# Nanobody edits against UPF0102 protein C0617_16230

The site on the bacterial UPF0102 protein C0617_16230 posed a mixed chemical problem. A binder had to accommodate hydrophobic side chains from a helix and a strand, polar and basic groups nearby, and an acidic loop at the end of the chain.

Target sequence: MTEERLSLGRWGEEQASRFLRRKGMKILDRNMRTPVGEIDIVARLGKTLVFVEVKTRSSDAFGSPQEAVGPAKQRQILRTAQWYLGAGKGRGLQPRFDVVAVRPGQGGAASIEHIEDAFGA

Starting nanobody: QLQLVESGGGLVQAGGSMRLSCAASGFSGNYRMGWHRQAPGKQRELVAKINGGSAIYDDSVKGRFTISRDNTKNTVYLQMNSLKVEDTAVYYCAASILTIYGYSDYWGQGTQVTVSS

Modelled complex:
Amino acid sequence: MTEERLSLGRWGEEQASRFLRRKGMKILDRNMRTPVGEIDIVARLGKTLVFVEVKTRSSDAFGSPQEAVGPAKQRQILRTAQWYLGAGKGRGLQPRFDVVAVRPGQGGAASIEHIEDAFGA
Amino acid sequence: QLQLVESGGGLVQAGGSMRLSCAASGFSGNYRMGWHRQAPGKQRELVAKINGGSAIYDDSVKGRFTISRDNTKNTVYLQMNSLKVEDTAVYYCAASILTIYGYSDYWGQGTQVTVSS
């Protein structure tokens, strides 16, 4: 993995974190690890506990979006969140799963797409 | 048996209001409810959903539509104000249950909303 990809990923997570705070969320954890997986950002919005997958794109050469999270990744995220909740964190809070897609915009500014409550109907 | 039963659709003039209802039966625990719609020749799209008292709206309906939920009746409502011809569609109630295997989605049969000019 190149320094450029690592730096882009860190930049993307920072942009997502700032964006979520501007939407009124309190950031509880970043790169939250459990024995069964990792969640990019854990945040709180009122009585909602928001588990966020951050997707950082280095290129937009394809016209089709890649903001969707595939079934295997959704299952990993759900398992990790259940472990987090089973540890007693977020008791009484309603879980929600969001996707934040970040890419460099014109002039180095972030272009952000936020898909709230992204899993299920 | 899990069931969603919609009501309240019909014909309404542009600028008018209409309220849709969806009664859920057989559901237990935490589940999300919402409304989707499908206009002729288009794909089904989200209108609004509500989870833990927090509501999310498609941009095309913000400020005009309000989703609410009465937990004592297990019923979700969609209050539609300032209706436009473009809101003409079949409206579907949806429920999503979070399981260890992912979300399980359930759909009503749909109710037609027709907005005339």

All structures and binding changes were computed, and none was measured. Numbering runs sequentially along each chain, without an antibody scheme. Each candidate was made from the template, the best design at that point. Edits always refer to the binder.

## L98F/I100A

In CDR3, L98 lay against target L78, P95 and F97, while I100 grazed target Q82. Predicted binding rose with L98F/I100A, which became the template. F98 also reached target A81, Q82 and L85, and A100 touched L85 and hydrogen-bonded to Q82 through its backbone. The ring probably filled the hydrophobic patch better, though this candidate did not separate the edits.

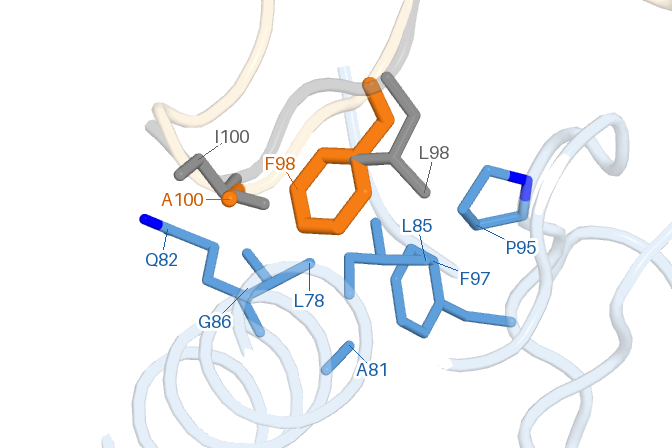
L98F/I100A, with the old binder laid onto the new pose, old side chains gray, new ones orange, and target residues including L78, Q82, L85 and F97 blue. Each close-up shows one of several predicted models, with close polar atoms joined by dashes; only those that persist from model to model count as bonds in the text.

## R32Q/N51P

R32 in CDR1 formed a salt bridge with target D117 and bonded to the A121 backbone. N51 in CDR2 bonded to the target's P95 backbone and touched R96. When R32Q/N51P was introduced into the template, modelled binding was weakened. No reliable pose emerged, but losing a positive charge or a hydrogen-bond donor could have contributed.

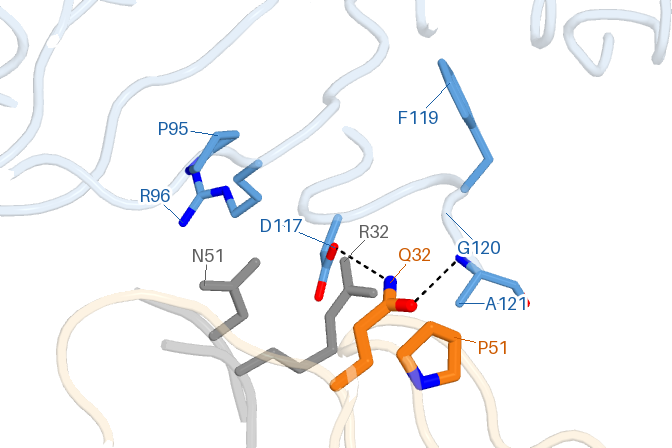
R32Q/N51P near target P95, R96, D117 and A121.

## F98N/A100F/Y103V

F98 covered the hydrophobic patch, A100 met target Q82 and L85, and Y103 in CDR3 rested on target G120 and A121. According to the structural model, F98N/A100F/Y103V greatly decreased binding. The pose was uncertain. Removing the existing rings plausibly cost buried surface that a ring at 100 could not replace.

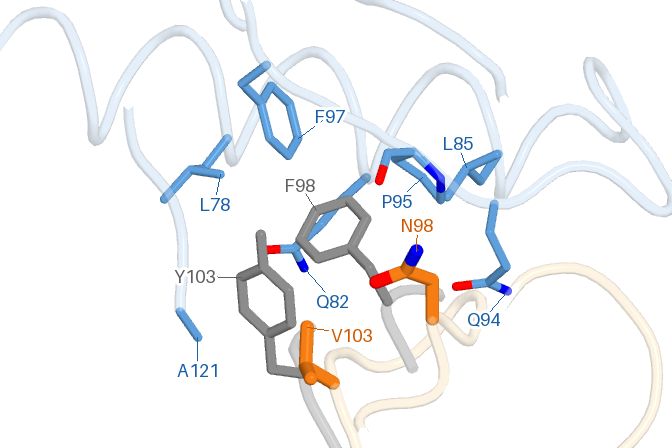
F98N/Y103V laid onto the earlier pose, near target L78, L85, F97 and A121.

## S54T

S54 in CDR2 touched and hydrogen-bonded to target E116. S54T was expected to leave binding about as it was, and was not kept. Threonine preserved the hydroxyl and the E116 bond and added a bond to target R96, perhaps offset by binder I56 leaving target D117.

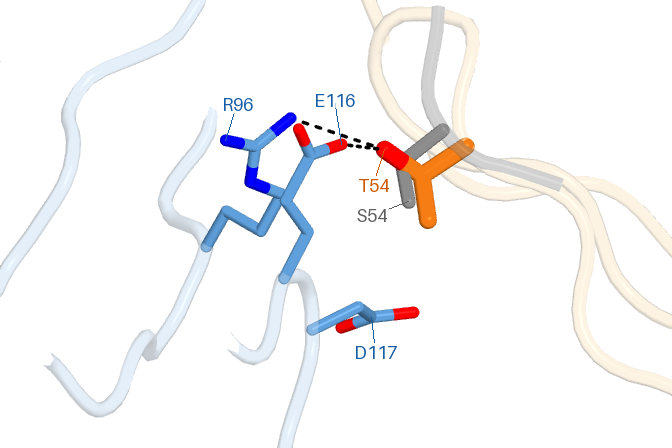
S54T beside target R96, E116 and D117.

## N51L

N51 hydrogen-bonded to the target's P95 backbone and leaned on R96. Given N51L, predicted binding rose sharply, and the edit entered the template. L51 settled against target Q94, while binder N30 and K49 gained bonds to the target backbone at K47 and A121, respectively. Leucine may have been cheaper to bury than an amide, or let its neighbours sit better.

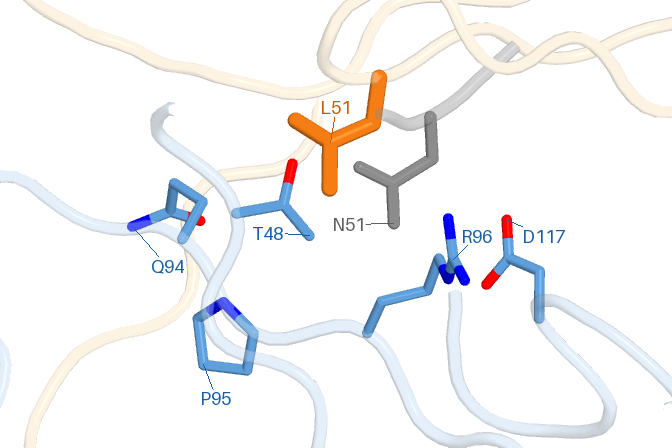
N51L among target T48, Q94, P95 and R96.

## L51F/I97L/G102D

L51 rested on target Q94, while CDR3 residues I97 and G102 only brushed target Q94 and Q82, respectively. With L51F/I97L/G102D in the template, computed binding was greatly weakened. F51 still met Q94, and L97 and D102 made little contact. Despite gains elsewhere, binder N30 lost target K47 and binder R32 lost its bond to target A121. No single edit could be blamed.

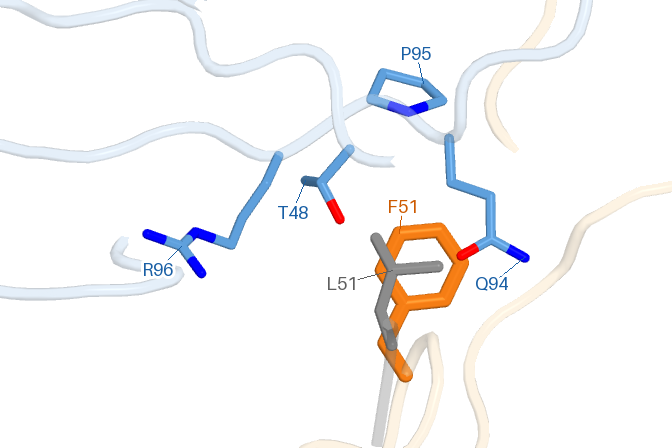
L51F near target T48, Q94 and R96.

## F98W/A100N/G102H

F98 occupied the hydrophobic patch and bonded through its backbone to target Q94. A100 bonded to target Q82, which G102 grazed. In the model, F98W/A100N/G102H strongly decreased binding. W98 covered the same residues, but the Q94 and Q82 bonds disappeared, and N100 and H102 hardly engaged. The larger ring may have displaced the loop, though the other edits could have too.

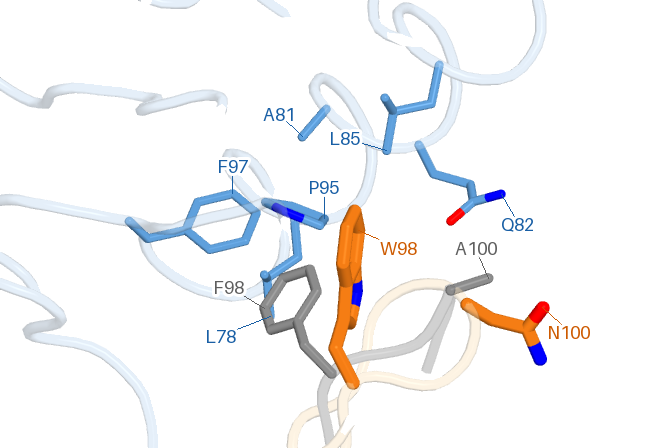
F98W/A100N near target L78, Q82, L85 and F97, with the old binder laid onto the new pose.

## L51N/T99D

L51 contacted target Q94, and T99 in CDR3 skimmed target Q82 and L85. L51N/T99D was expected to weaken binding greatly. N51 returned to target P95 and R96, D99 stayed peripheral, and binder K49 lost its salt bridge to target D117. Reversing the earlier leucine gain probably explained much of the loss.

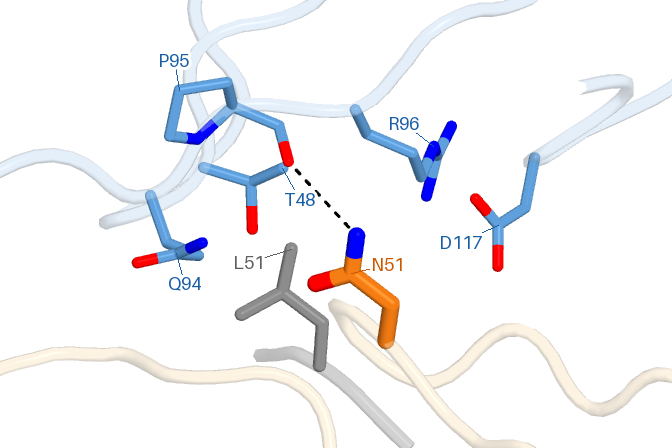
L51N beside target Q94, P95, R96 and D117.

## F98T

F98 spanned target L78, A81, Q82, L85, P95 and F97. Predicted binding dropped steeply with F98T, leaving no dependable pose. This lone edit showed the position's importance in the model: threonine was probably too short and polar to bridge the helix and strand.

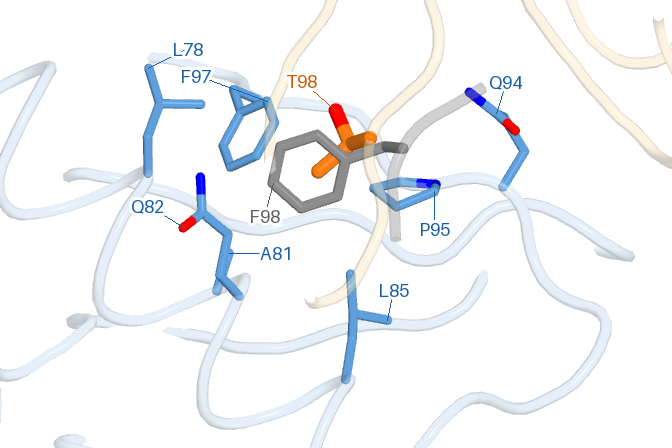
F98T facing target L78, L85, P95 and F97.

## A100I

A100 bonded to target Q82 through its backbone. When A100I was introduced, modelled binding was essentially unchanged, so alanine stayed. I100 kept that bond, which needs no particular side chain, and added contact with target L85. This tolerance suggested that L98F had supplied the first candidate's gain.

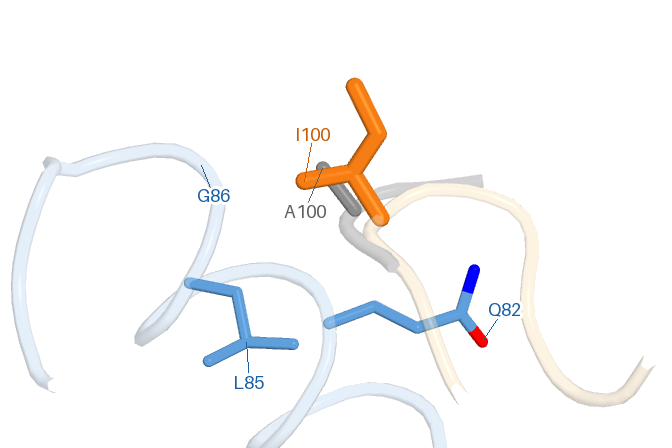
A100I beside target Q82, L85 and G86.

## F98R/A100I/Y103M

F98 sat on the hydrophobic patch, A100 bonded to target Q82, and Y103 lay over target G120 and A121. According to the model, F98R/A100I/Y103M decreased binding severely. The binder could not be placed reliably. Since A100I alone was tolerated, the likely causes were a charge on the patch, loss of the tyrosine, or both.

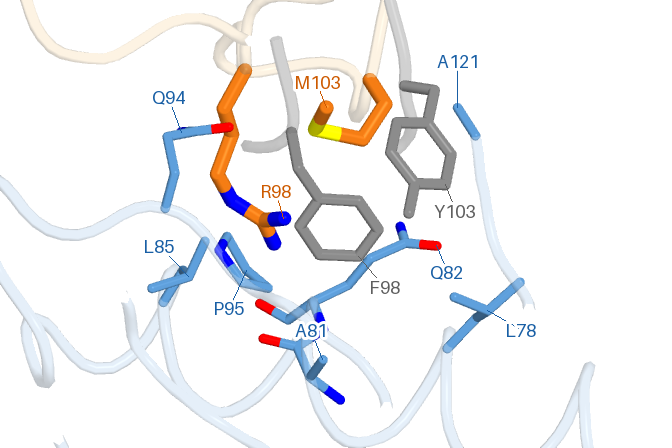
F98R/Y103M laid onto the earlier pose, near target L78, L85, P95 and A121.

## L51N/S54T/A100I

L51 touched target Q94, while S54 and A100 bonded to target E116 and Q82, respectively. L51N/S54T/A100I was expected to weaken binding greatly. N51 bonded to target Q94 and the P95 backbone, but T54 and I100 made only glancing contact, and binder N30 lost target K47. The other edits had each been neutral alone, implicating L51N despite its hydrogen bonds.

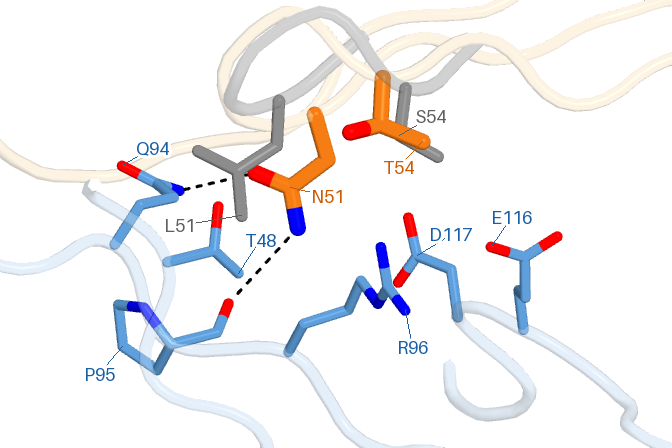
L51N/S54T near target Q94, P95, R96 and E116.

## A100V/Y101N

A100 bonded to target Q82, which its CDR3 neighbour Y101 scarcely reached. Given A100V/Y101N, predicted binding stayed about level, and the template stood. V100 kept the backbone bond and touched target L85. N101 remained marginal, suggesting that this tyrosine had contributed little.

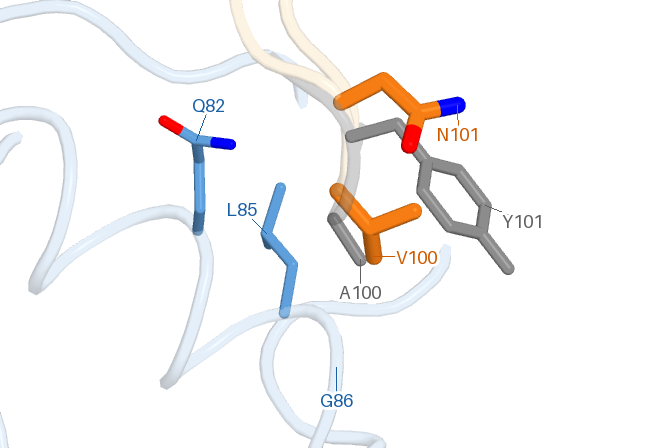
A100V/Y101N near target Q82, L85 and G86.

## Y103D

Y103 covered target G120 and A121 and hydrogen-bonded to the A121 backbone. Introducing Y103D greatly weakened modelled binding, and no trustworthy pose remained. Aspartate removed the ring and may have been repelled by the target's acidic chain end.

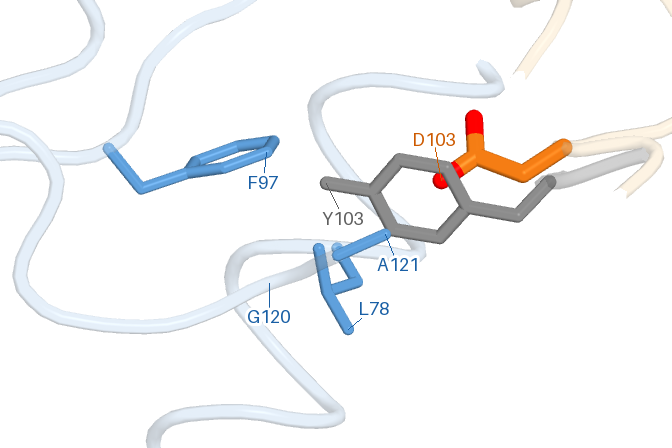
Y103D laid onto the earlier pose, near target L78, F97, G120 and A121.

## A100V

A100 held target Q82 by a backbone hydrogen bond. In the structural model, A100V left binding essentially unaffected, and it was not carried forward. Like isoleucine, valine retained the bond and reached target L85, while contacts shifted elsewhere with no apparent net benefit.

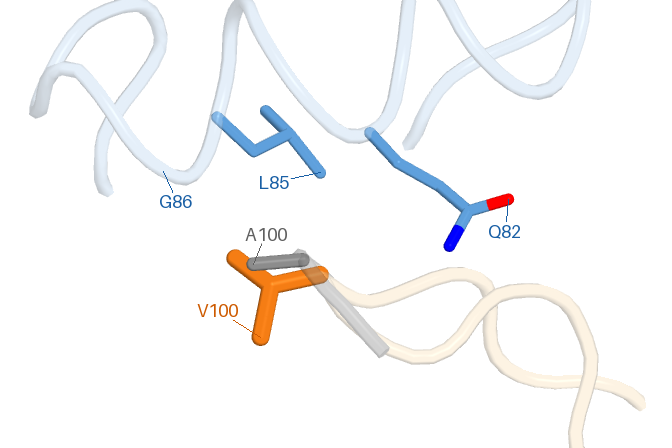
A100V beside target Q82, L85 and G86.

## S96D/A100D

S96 in CDR3 lightly touched target Q94 and A121, and A100 bonded to target Q82. S96D/A100D was expected to weaken binding severely. Without a reliable pose, the cause stayed open: carboxylates might have been unwelcome near the acidic chain end, beside target L85, or both.

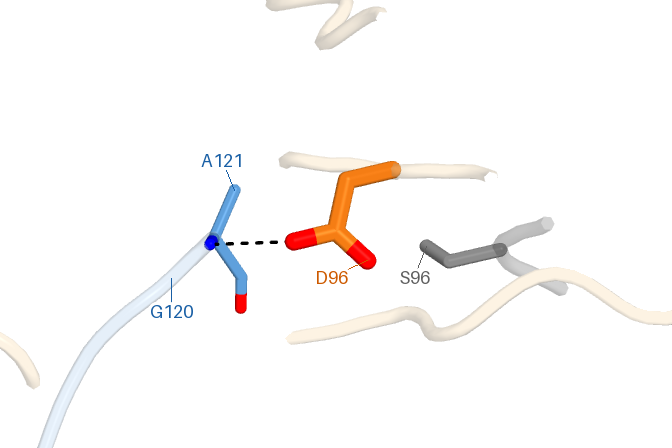
S96D near target G120 and A121.

## G52N/I56K/D105T

In CDR2, G52 grazed target T48 and I56 rested on target D117. D105 in CDR3 brushed target A121. Predicted binding rose with G52N/I56K/D105T, which became the template.

N52 bonded to target T48 and the K47 backbone, K56 bonded to the target's E116 backbone while still touching D117, and T105 made no lasting contact. Binder N30, R32 and K49 gained bonds to the target backbone, though binder S54 lost its bond to E116. New hydrogen bonds and a better charge match to the acidic loop probably helped, but no edit was tested alone.

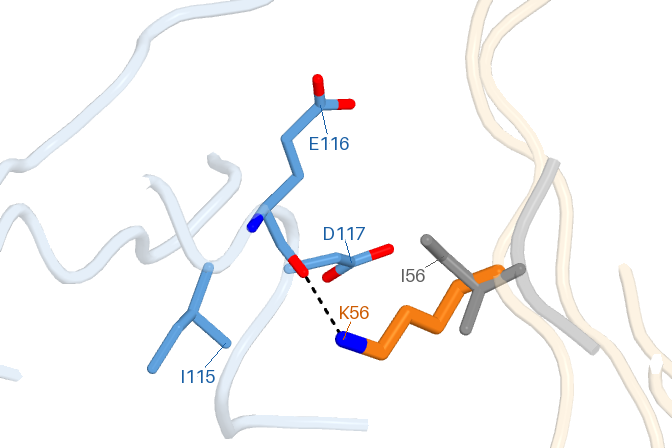
I56K beside target I115, E116 and D117.

## L51N/K56T

L51 lay against target Q94, and K56 engaged target E116 and D117. When L51N/K56T was introduced, computed binding was greatly weakened. N51 shifted to target D117, T56 lost steady contact, and binder N30 and N52 lost their bonds to target K47. This fitted the earlier results for asparagine at 51, although losing lysine may have added to the cost.

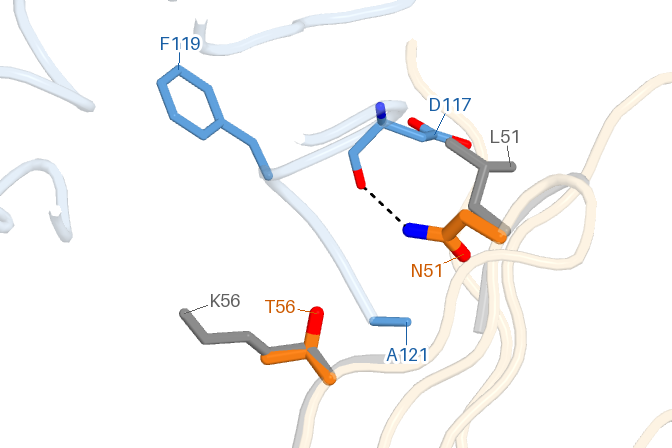
L51N/K56T near target D117, F119 and A121, with the old binder laid onto the new pose.

## N52P

N52 bonded to target T48 and the K47 backbone. According to the model, N52P sharply decreased binding. P52 only skimmed target T48 and Q94, and binder N30 lost its bonds to target K47 and G92. Proline cannot donate hydrogen bonds, and its rigid ring may also have distorted CDR2.

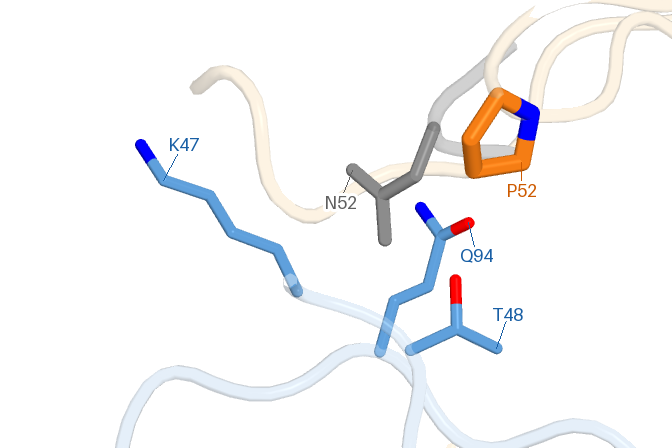
N52P near target K47, T48 and Q94.

## The design with N51L/G52N/I56K/L98F/I100A/D105T

The best design was the template produced by G52N/I56K/D105T. It was predicted to bind far better than the starting nanobody, with a confidently modelled interface.

Final sequence: QLQLVESGGGLVQAGGSMRLSCAASGFSGNYRMGWHRQAPGKQRELVAKILNGSAKYDDSVKGRFTISRDNTKNTVYLQMNSLKVEDTAVYYCAASIFTAYGYSTYWGQGTQVTVSS

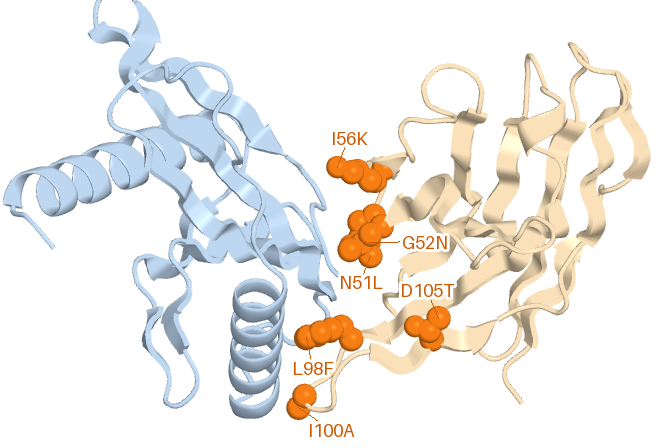
The final complex, with the target pale blue, the binder pale orange, and side chains that differ from the start as orange spheres.

## What the predictions favoured

In CDR3, the predictions favoured phenylalanine at 98 on the patch around target L78, L85, P95 and F97, and tyrosine at 103 over target G120 and A121. Binder position 100 worked through its backbone and accepted alanine, valine or isoleucine.

In CDR2, they favoured leucine at 51 against target Q94, and a hydrogen-bonding asparagine at 52 beside target K47 and T48. Binder N30 added bonds to the target backbone, while the basic binder residues R32, K49 and K56 faced the acidic loop. Support for these came only from contacts and combined edits.

The predictions argued most clearly against asparagine at 51, proline at 52, threonine at 98 and aspartate at 103. Other replacements for F98, and new aspartates elsewhere in CDR3, also fared poorly, though they were tried only alongside other edits.